Biochemist: The target is a LysR family transcriptional regulator from Gammaproteobacteria.

Target sequence: MDQLRAIKYFSKVVETGSFTKAANAFKVPPSSLSRRVSDLEKSLGATLLKRSTRIVKLTEVGQVYYDDMQQVLDQIEQSKETVRSYQTTPMGRLRISSMVGFGEKNTATTVG

Starting binder: SIDLEAILEDILRLFDDFGYDAGILVPDGPKSPPSVEEDENKPGTFYIDVDEDGRPYRIIIRVEGASRRERRILLRELKRILRRHL

Structural biologist: Every structure and effect here comes from computational prediction, not measurement.

Biochemist: Take E9->K/L12->F/R13->K/V26->M. In the binder's first helix, E9 forms a salt bridge with target R54, L12 packs against it and hydrogen-bonds to it through the backbone, and R13 grazes it. V26, in the first strand, brushes target L58 and Q63.

Structural biologist: The variant scores below its parent, the starting design. F12 lies against target R54 and I55, and M26 against L58, but neither lysine holds a contact and binder L8 leaves target I55. Reversing the charge beside an arginine plausibly contributes.

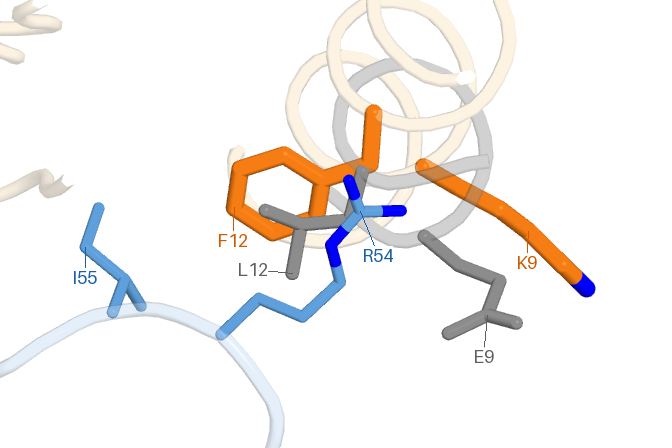
L12->F and E9->K near target R54 and I55, with old side chains gray, new ones orange and target residues blue. In every panel, a dashed line is a polar contact in that particular model; the text counts only contacts that most of the models share.

Biochemist: What about E5->W/R13->E/G23->L/I24->Y? Binder E5 pairs with target K57, and R13 grazes R54. In the strand, G23 makes backbone hydrogen bonds with target G17 and V56, while I24 rests on those two and V14.

Structural biologist: Predicted affinity falls sharply, and no reliable pose emerges. Bulkier side chains may obstruct the close approach that backbone pairing needs.

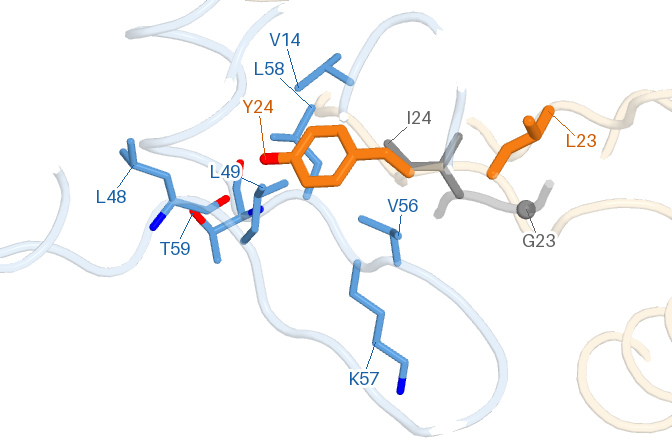
I24->Y and G23->L overlaid on the parent's pose, near target V14, V56, K57 and L58.

Biochemist: And D21->E/A22->P/V36->A? In the loop before that strand, D21 skims target S18 and K21, and A22 sits against G17 and K21. Binder V36 has no steady contact.

Structural biologist: This is predicted to be strongly deleterious, leaving the binder's placement uncertain. Proline could distort the entry into the strand, though its effect isn't isolated.

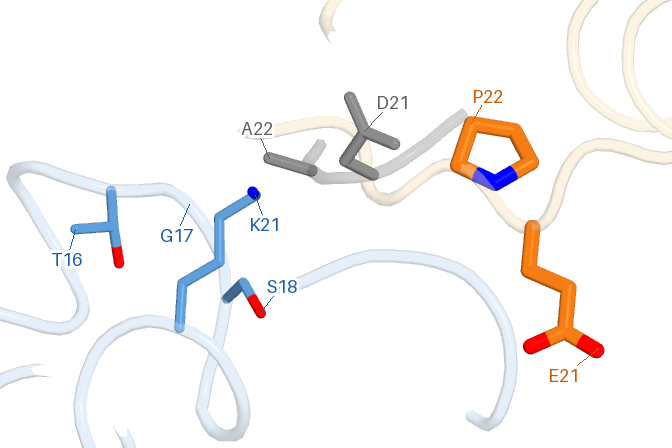
A22->P and D21->E on the parent's pose, beside target G17, S18 and K21.

Biochemist: Next is L12->A/L25->Q/V26->Q/P27->L. Binder L12 contacts target R54. L25 pairs its backbone with target V56 and L58 and leans on K57, V26 brushes L58 and Q63, and P27 meets L58 and E60.

Structural biologist: It scores far below the parent, without a dependable pose. Shrinking L12 and making two strand residues polar probably sacrifices hydrophobic packing.

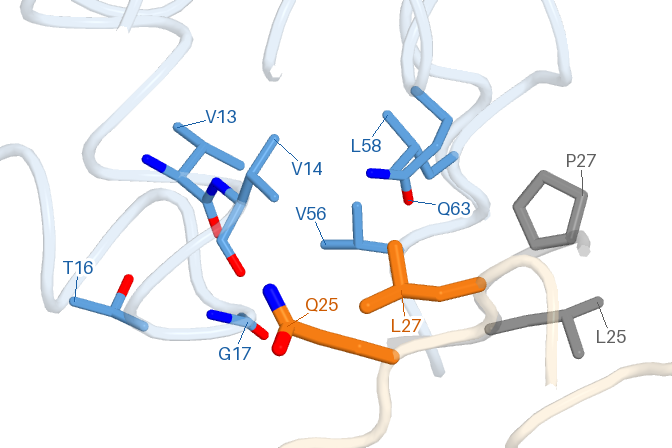
L25->Q and P27->L on the parent's pose, near target V14, V56, L58 and Q63.

Biochemist: How does G23->Q/I24->H/P27->W/E64->Y fare? Binder G23 and I24 lie along target G17 and V56, P27 meets L58 and E60, and E64 forms a salt bridge with target K21.

Structural biologist: The modelled interface deteriorates severely, and no convincing complex forms. Crowding the strand and removing a charge pair could both matter.

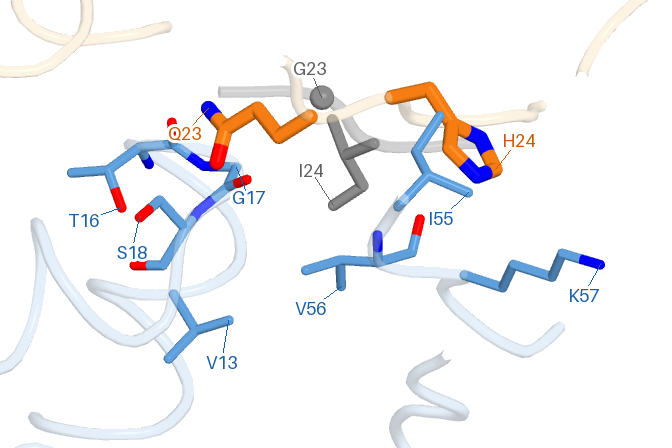
I24->H and G23->Q on the parent's pose, near target G17, I55 and V56.

Biochemist: Consider P27->R/Y57->I/E70->I/R80->N. Only binder P27 has steady target contacts, with L58 and E60.

Structural biologist: This is predicted to be beneficial and becomes the parent. R27 lies against target L58 and Q63, while the other three stay off the interface. The pose shifts: binder I24 now pairs its backbone with target G17 and packs against I55, and binder D21 gains a backbone hydrogen bond to target K21. Binder L12 and Y20 lose their hydrogen bonds to target R54, and A22 leaves target G17. Removing proline restores a backbone NH and may let the strand realign, but the credit belongs to the whole set.

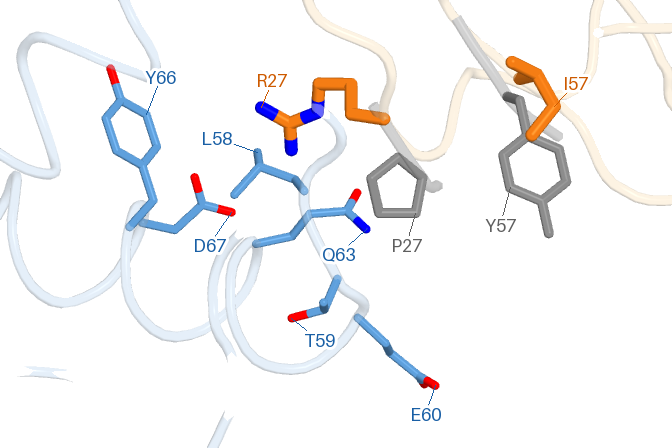
P27->R and Y57->I, with target L58, E60 and Q63.

Biochemist: From there, R27->M/K42->R/D53->N/E64->D? Binder R27 rests on target L58 and Q63, E64 now only grazes target K21, and K42 and D53 hold no contacts.

Structural biologist: The set is predicted to be neutral, so the parent stays. M27 keeps both contacts, suggesting that a long, flexible chain can serve without a charge. D64 forms a salt bridge with target K21, but binder D28 loses target Q63 and sits near the like-charged E60. Gain and loss may cancel.

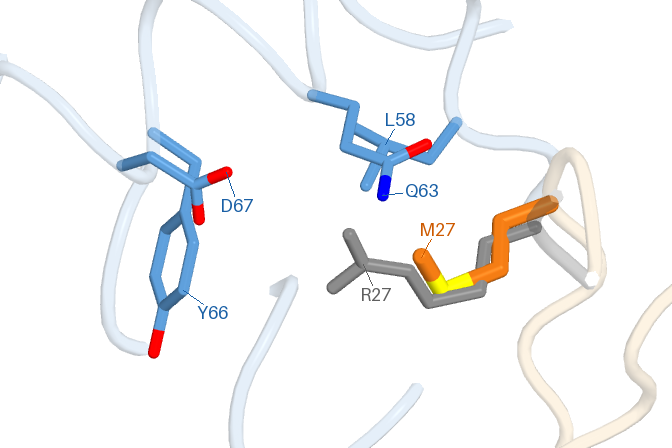
R27->M beside target L58 and Q63.

Biochemist: Then D21->A/R27->L/D28->E/R62->M. Binder D21 has its backbone bond to target K21, R27 touches L58 and Q63, and D28 hydrogen-bonds and packs with Q63. R62, in the fourth strand, lies on target E15 and T16 and bonds to E15's backbone.

Structural biologist: These mutations are expected to reduce affinity greatly. A21 hardly reaches target K21, L27 keeps only L58, and E28 just brushes Q63. Binder L25 also loses target L58. M62 touches target T16 and makes a backbone bond to K21, apparently too little to offset loosening both ends of the strand.

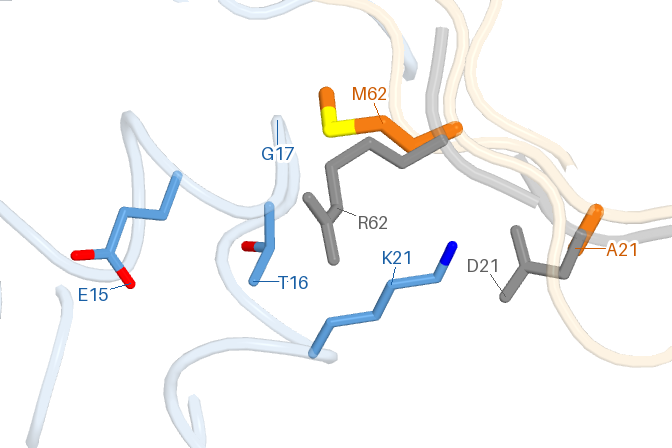
R62->M and D21->A near target E15, T16 and K21.

Biochemist: What of E5->Q/I24->N/R27->H/E64->Q? Binder E5 pairs with target K57, I24 bonds to the backbone of G17 and V56 and packs against I55, R27 meets L58 and Q63, and E64 grazes K21.

Structural biologist: Predicted affinity drops steeply, with no trustworthy pose. Asparagine is probably a poor neighbor for target I55, and two acids near target lysines disappear as well.

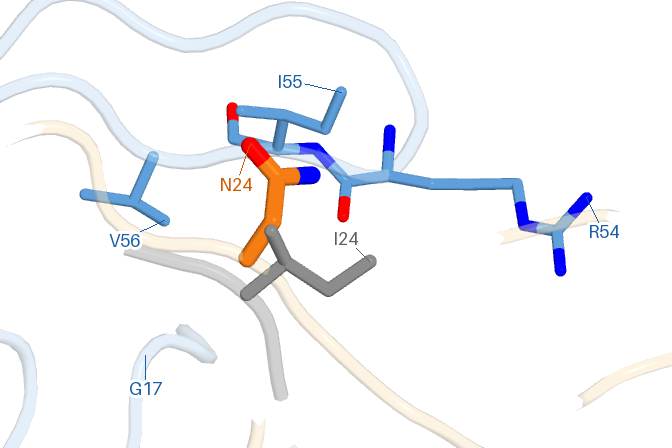
I24->N on the parent's pose, near target G17, I55 and V56.

Biochemist: And E5->G/D21->E/R27->T? These binder residues contact target K57, K21, and the L58 and Q63 pair, respectively.

Structural biologist: The variant scores far below the parent and cannot be placed with confidence. Glycine may destabilize the helix, and threonine lacks arginine's reach, but the causes can't be separated.

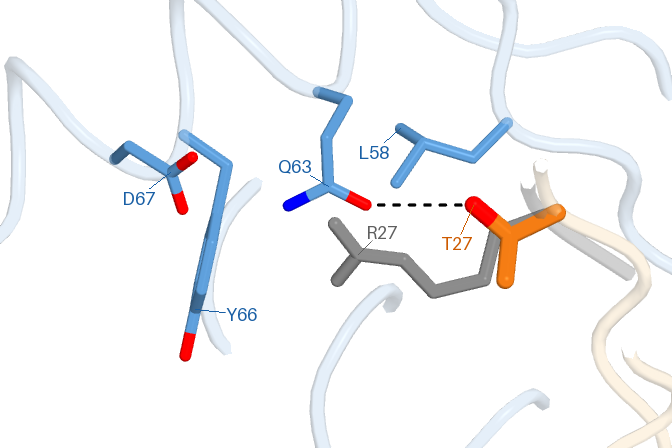
R27->T beside target L58 and Q63.

Biochemist: Now D21->I/I24->T/V26->W/R62->H. Binder D21 bonds to target K21, I24 lies along G17, I55 and V56, and R62 covers E15 and T16. In this parent, V26 pairs its backbone with target V56 and L58 and leans on K57.

Structural biologist: The prediction is strongly deleterious, with no settled pose. Threonine offers less hydrophobic surface, and tryptophan may crowd the paired backbones.

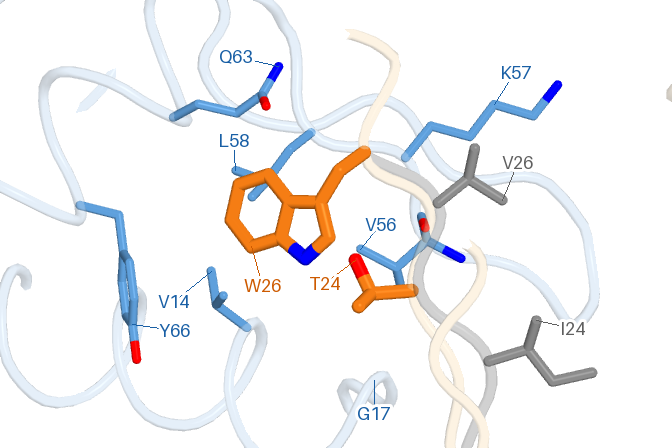
I24->T and V26->W on the parent's pose, near target G17, V56, K57 and L58.

Biochemist: How about L12->Q/D21->E/R62->Q? Binder L12 packs against target R54 and I55, D21 bonds to K21, and R62 contacts E15 and T16.

Structural biologist: Again the modelled interface deteriorates badly and the pose is unreliable. Glutamine may suit target I55 poorly. Every variant carrying D21->E has lost its pose too, although that mutation never appears alone.

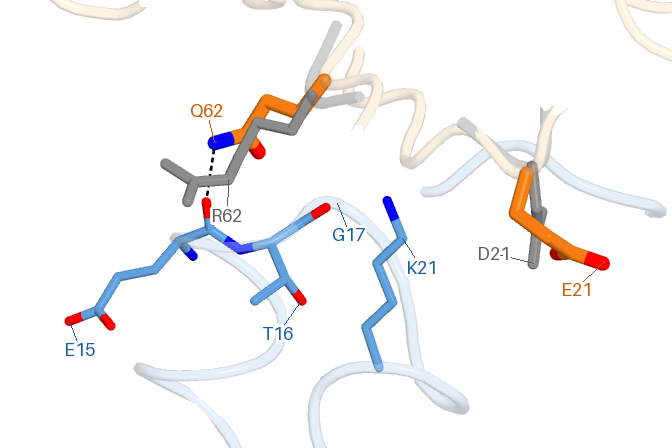
R62->Q and D21->E near target E15, T16 and K21.

Biochemist: Take L25->K/V26->I/D28->S. Binder L25 nestles against target V14, V56 and L58, V26 pairs with the backbone of V56 and L58, and D28 holds Q63.

Structural biologist: A large fall in predicted affinity follows, and no credible pose remains. Placing lysine's charge in that hydrophobic patch is a likely cause.

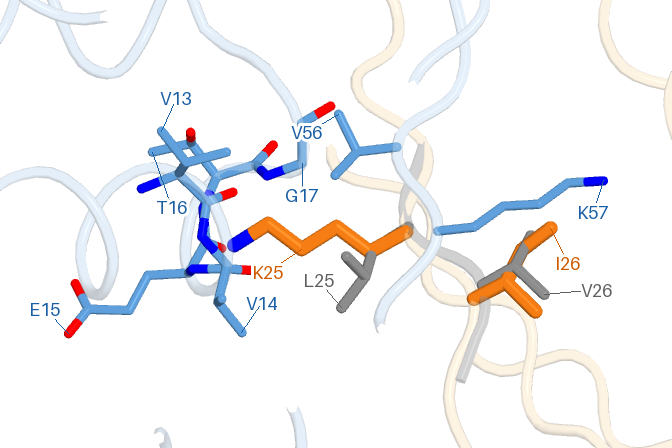
V26->I and L25->K on the parent's pose, near target V14, V56 and K57.

Biochemist: What about K42->R/R62->V/E64->D? Binder K42, in a loop, has no steady contact, R62 engages target E15 and T16, and E64 grazes K21.

Structural biologist: This is expected to enhance affinity and is carried forward. V62 packs against target T16, R42 takes over the hydrogen bond to E15's backbone, and D64 forms a salt bridge with K21, though binder L25 loses target L58. K42->R and E64->D also appeared in the neutral variant, where R42 made no steady contact with R62 present. The smaller valine may make room for it.

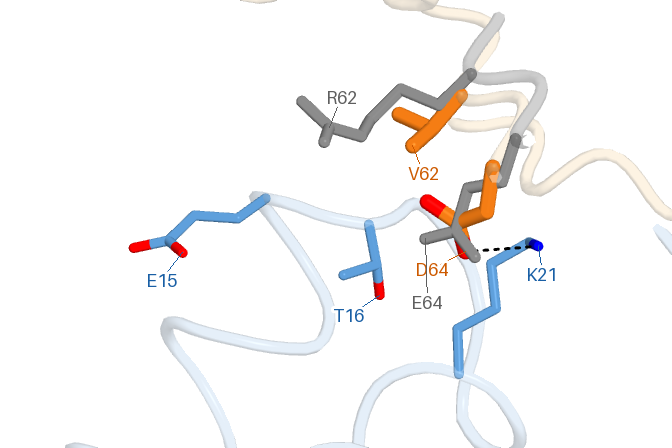
R62->V and E64->D near target E15, T16 and K21.

Biochemist: Next, D16->R/L25->I/R27->Y/D28->T. Binder D16 forms a salt bridge with target R54, L25 touches V14 and V56, R27 meets L58 and Q63, and D28 packs and backbone-bonds with Q63.

Structural biologist: It scores far below the new parent. I25 and Y27 preserve their contacts, with I25 adding target G17. T28 keeps only the backbone bond, and binder V26 leaves target K57. R16 makes no steady contact, so the charge reversal is a plausible culprit, even though binder D21 picks up a salt bridge with target R54.

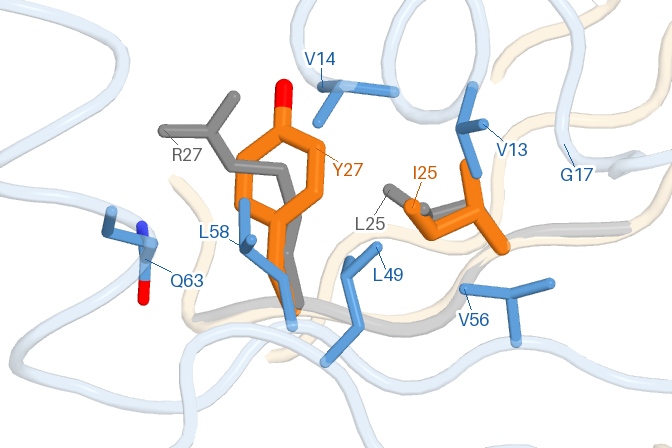
L25->I and R27->Y near target V14, V56, L58 and Q63.

Biochemist: And E5->D/L12->V/I24->V/V26->A? Binder E5 pairs with target K57, L12 touches R54 and I55, and I24 and V26 supply backbone bonds while packing against I55 and K57, respectively.

Structural biologist: Shortening all four is predicted to be very deleterious. Most of their contacts survive, but A26 loses target K57, binder R27 loses target Q63, and binder R42 loses target E15. Smaller side chains may pack less snugly; the contacts alone hardly explain so large a drop.

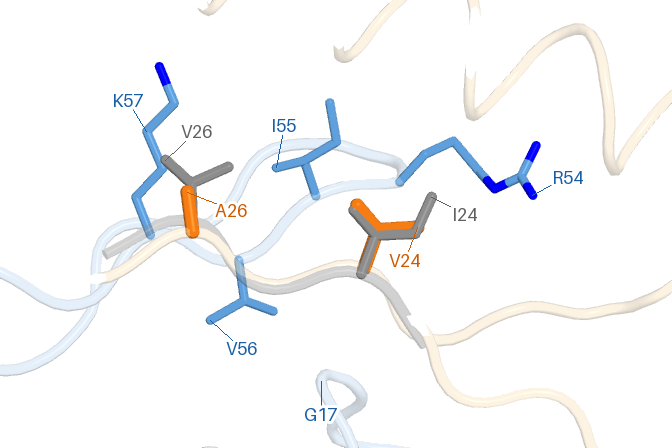
I24->V and V26->A near target G17, I55, V56 and K57.

Biochemist: What happens with I7->F/Y20->Q/V36->A/I60->T? None of these binder residues steadily touches the target.

Structural biologist: Predicted affinity rises, and the variant becomes the parent. The new residues make no steady target contacts either. Binder L25 regains target L58, while binder E5 and V26 both lose target K57. The contacts don't account for the gain, which may reflect repacking within the binder.

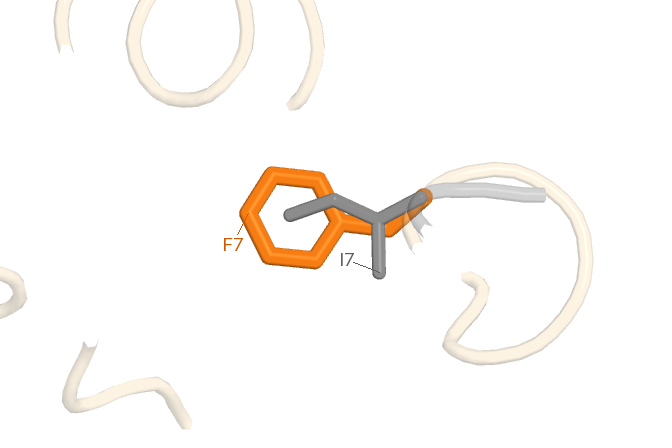
I7->F, with no target residue close enough to be drawn.

Biochemist: Which design is best overall?

Structural biologist: That one, which scores far above the start and has a confidently predicted interface. It combines P27->R/Y57->I/E70->I/R80->N, K42->R/R62->V/E64->D and I7->F/Y20->Q/V36->A/I60->T.

Final binder: SIDLEAFLEDILRLFDDFGQDAGILVRDGPKSPPSAEEDENRPGTFYIDVDEDGRPIRITIVVDGASRRIRRILLRELKNILRRHL

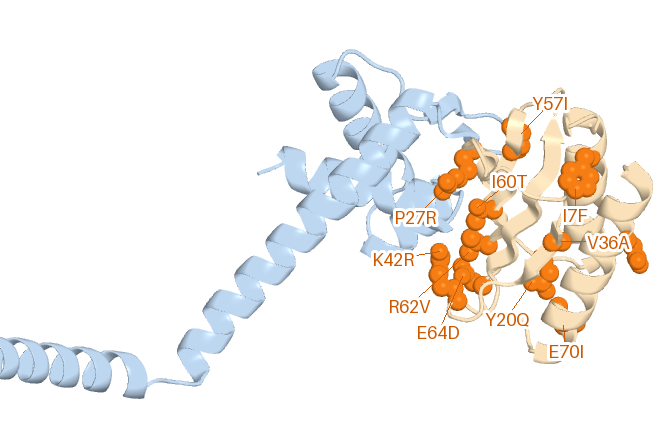
The final complex, with the target pale blue, the binder pale orange and side chains that differ from the start as orange spheres.

Biochemist: So what does this target want from a binder?

Structural biologist: The predictions favor a strand paired with the target's backbone at G17, V56 and L58, through binder I24 and V26. They favor medium-sized hydrophobic side chains there, with I24 against target I55 and L25 against V14, V56 and L58. Position 27 seems to suit a long, flexible chain, arginine or methionine, over target L58. Binder D21 and D28 flank this stretch with backbone bonds to target K21 and Q63.

Around that core, binder L8 and L12 cover target I55 and R54, and the acids D16 and D64 pair with target R54 and K21. A compact binder V62 on target T16 goes with R42 reaching the backbone of target E15. The salt bridge to target K57 appears dispensable.

The predictions disfavor polar or bulky replacements at binder positions 24 to 26, positive charges facing target R54, trimming several interface side chains at once, and replacing binder D21. Since every variant combines mutations, these preferences are inferred from groups rather than established residue by residue.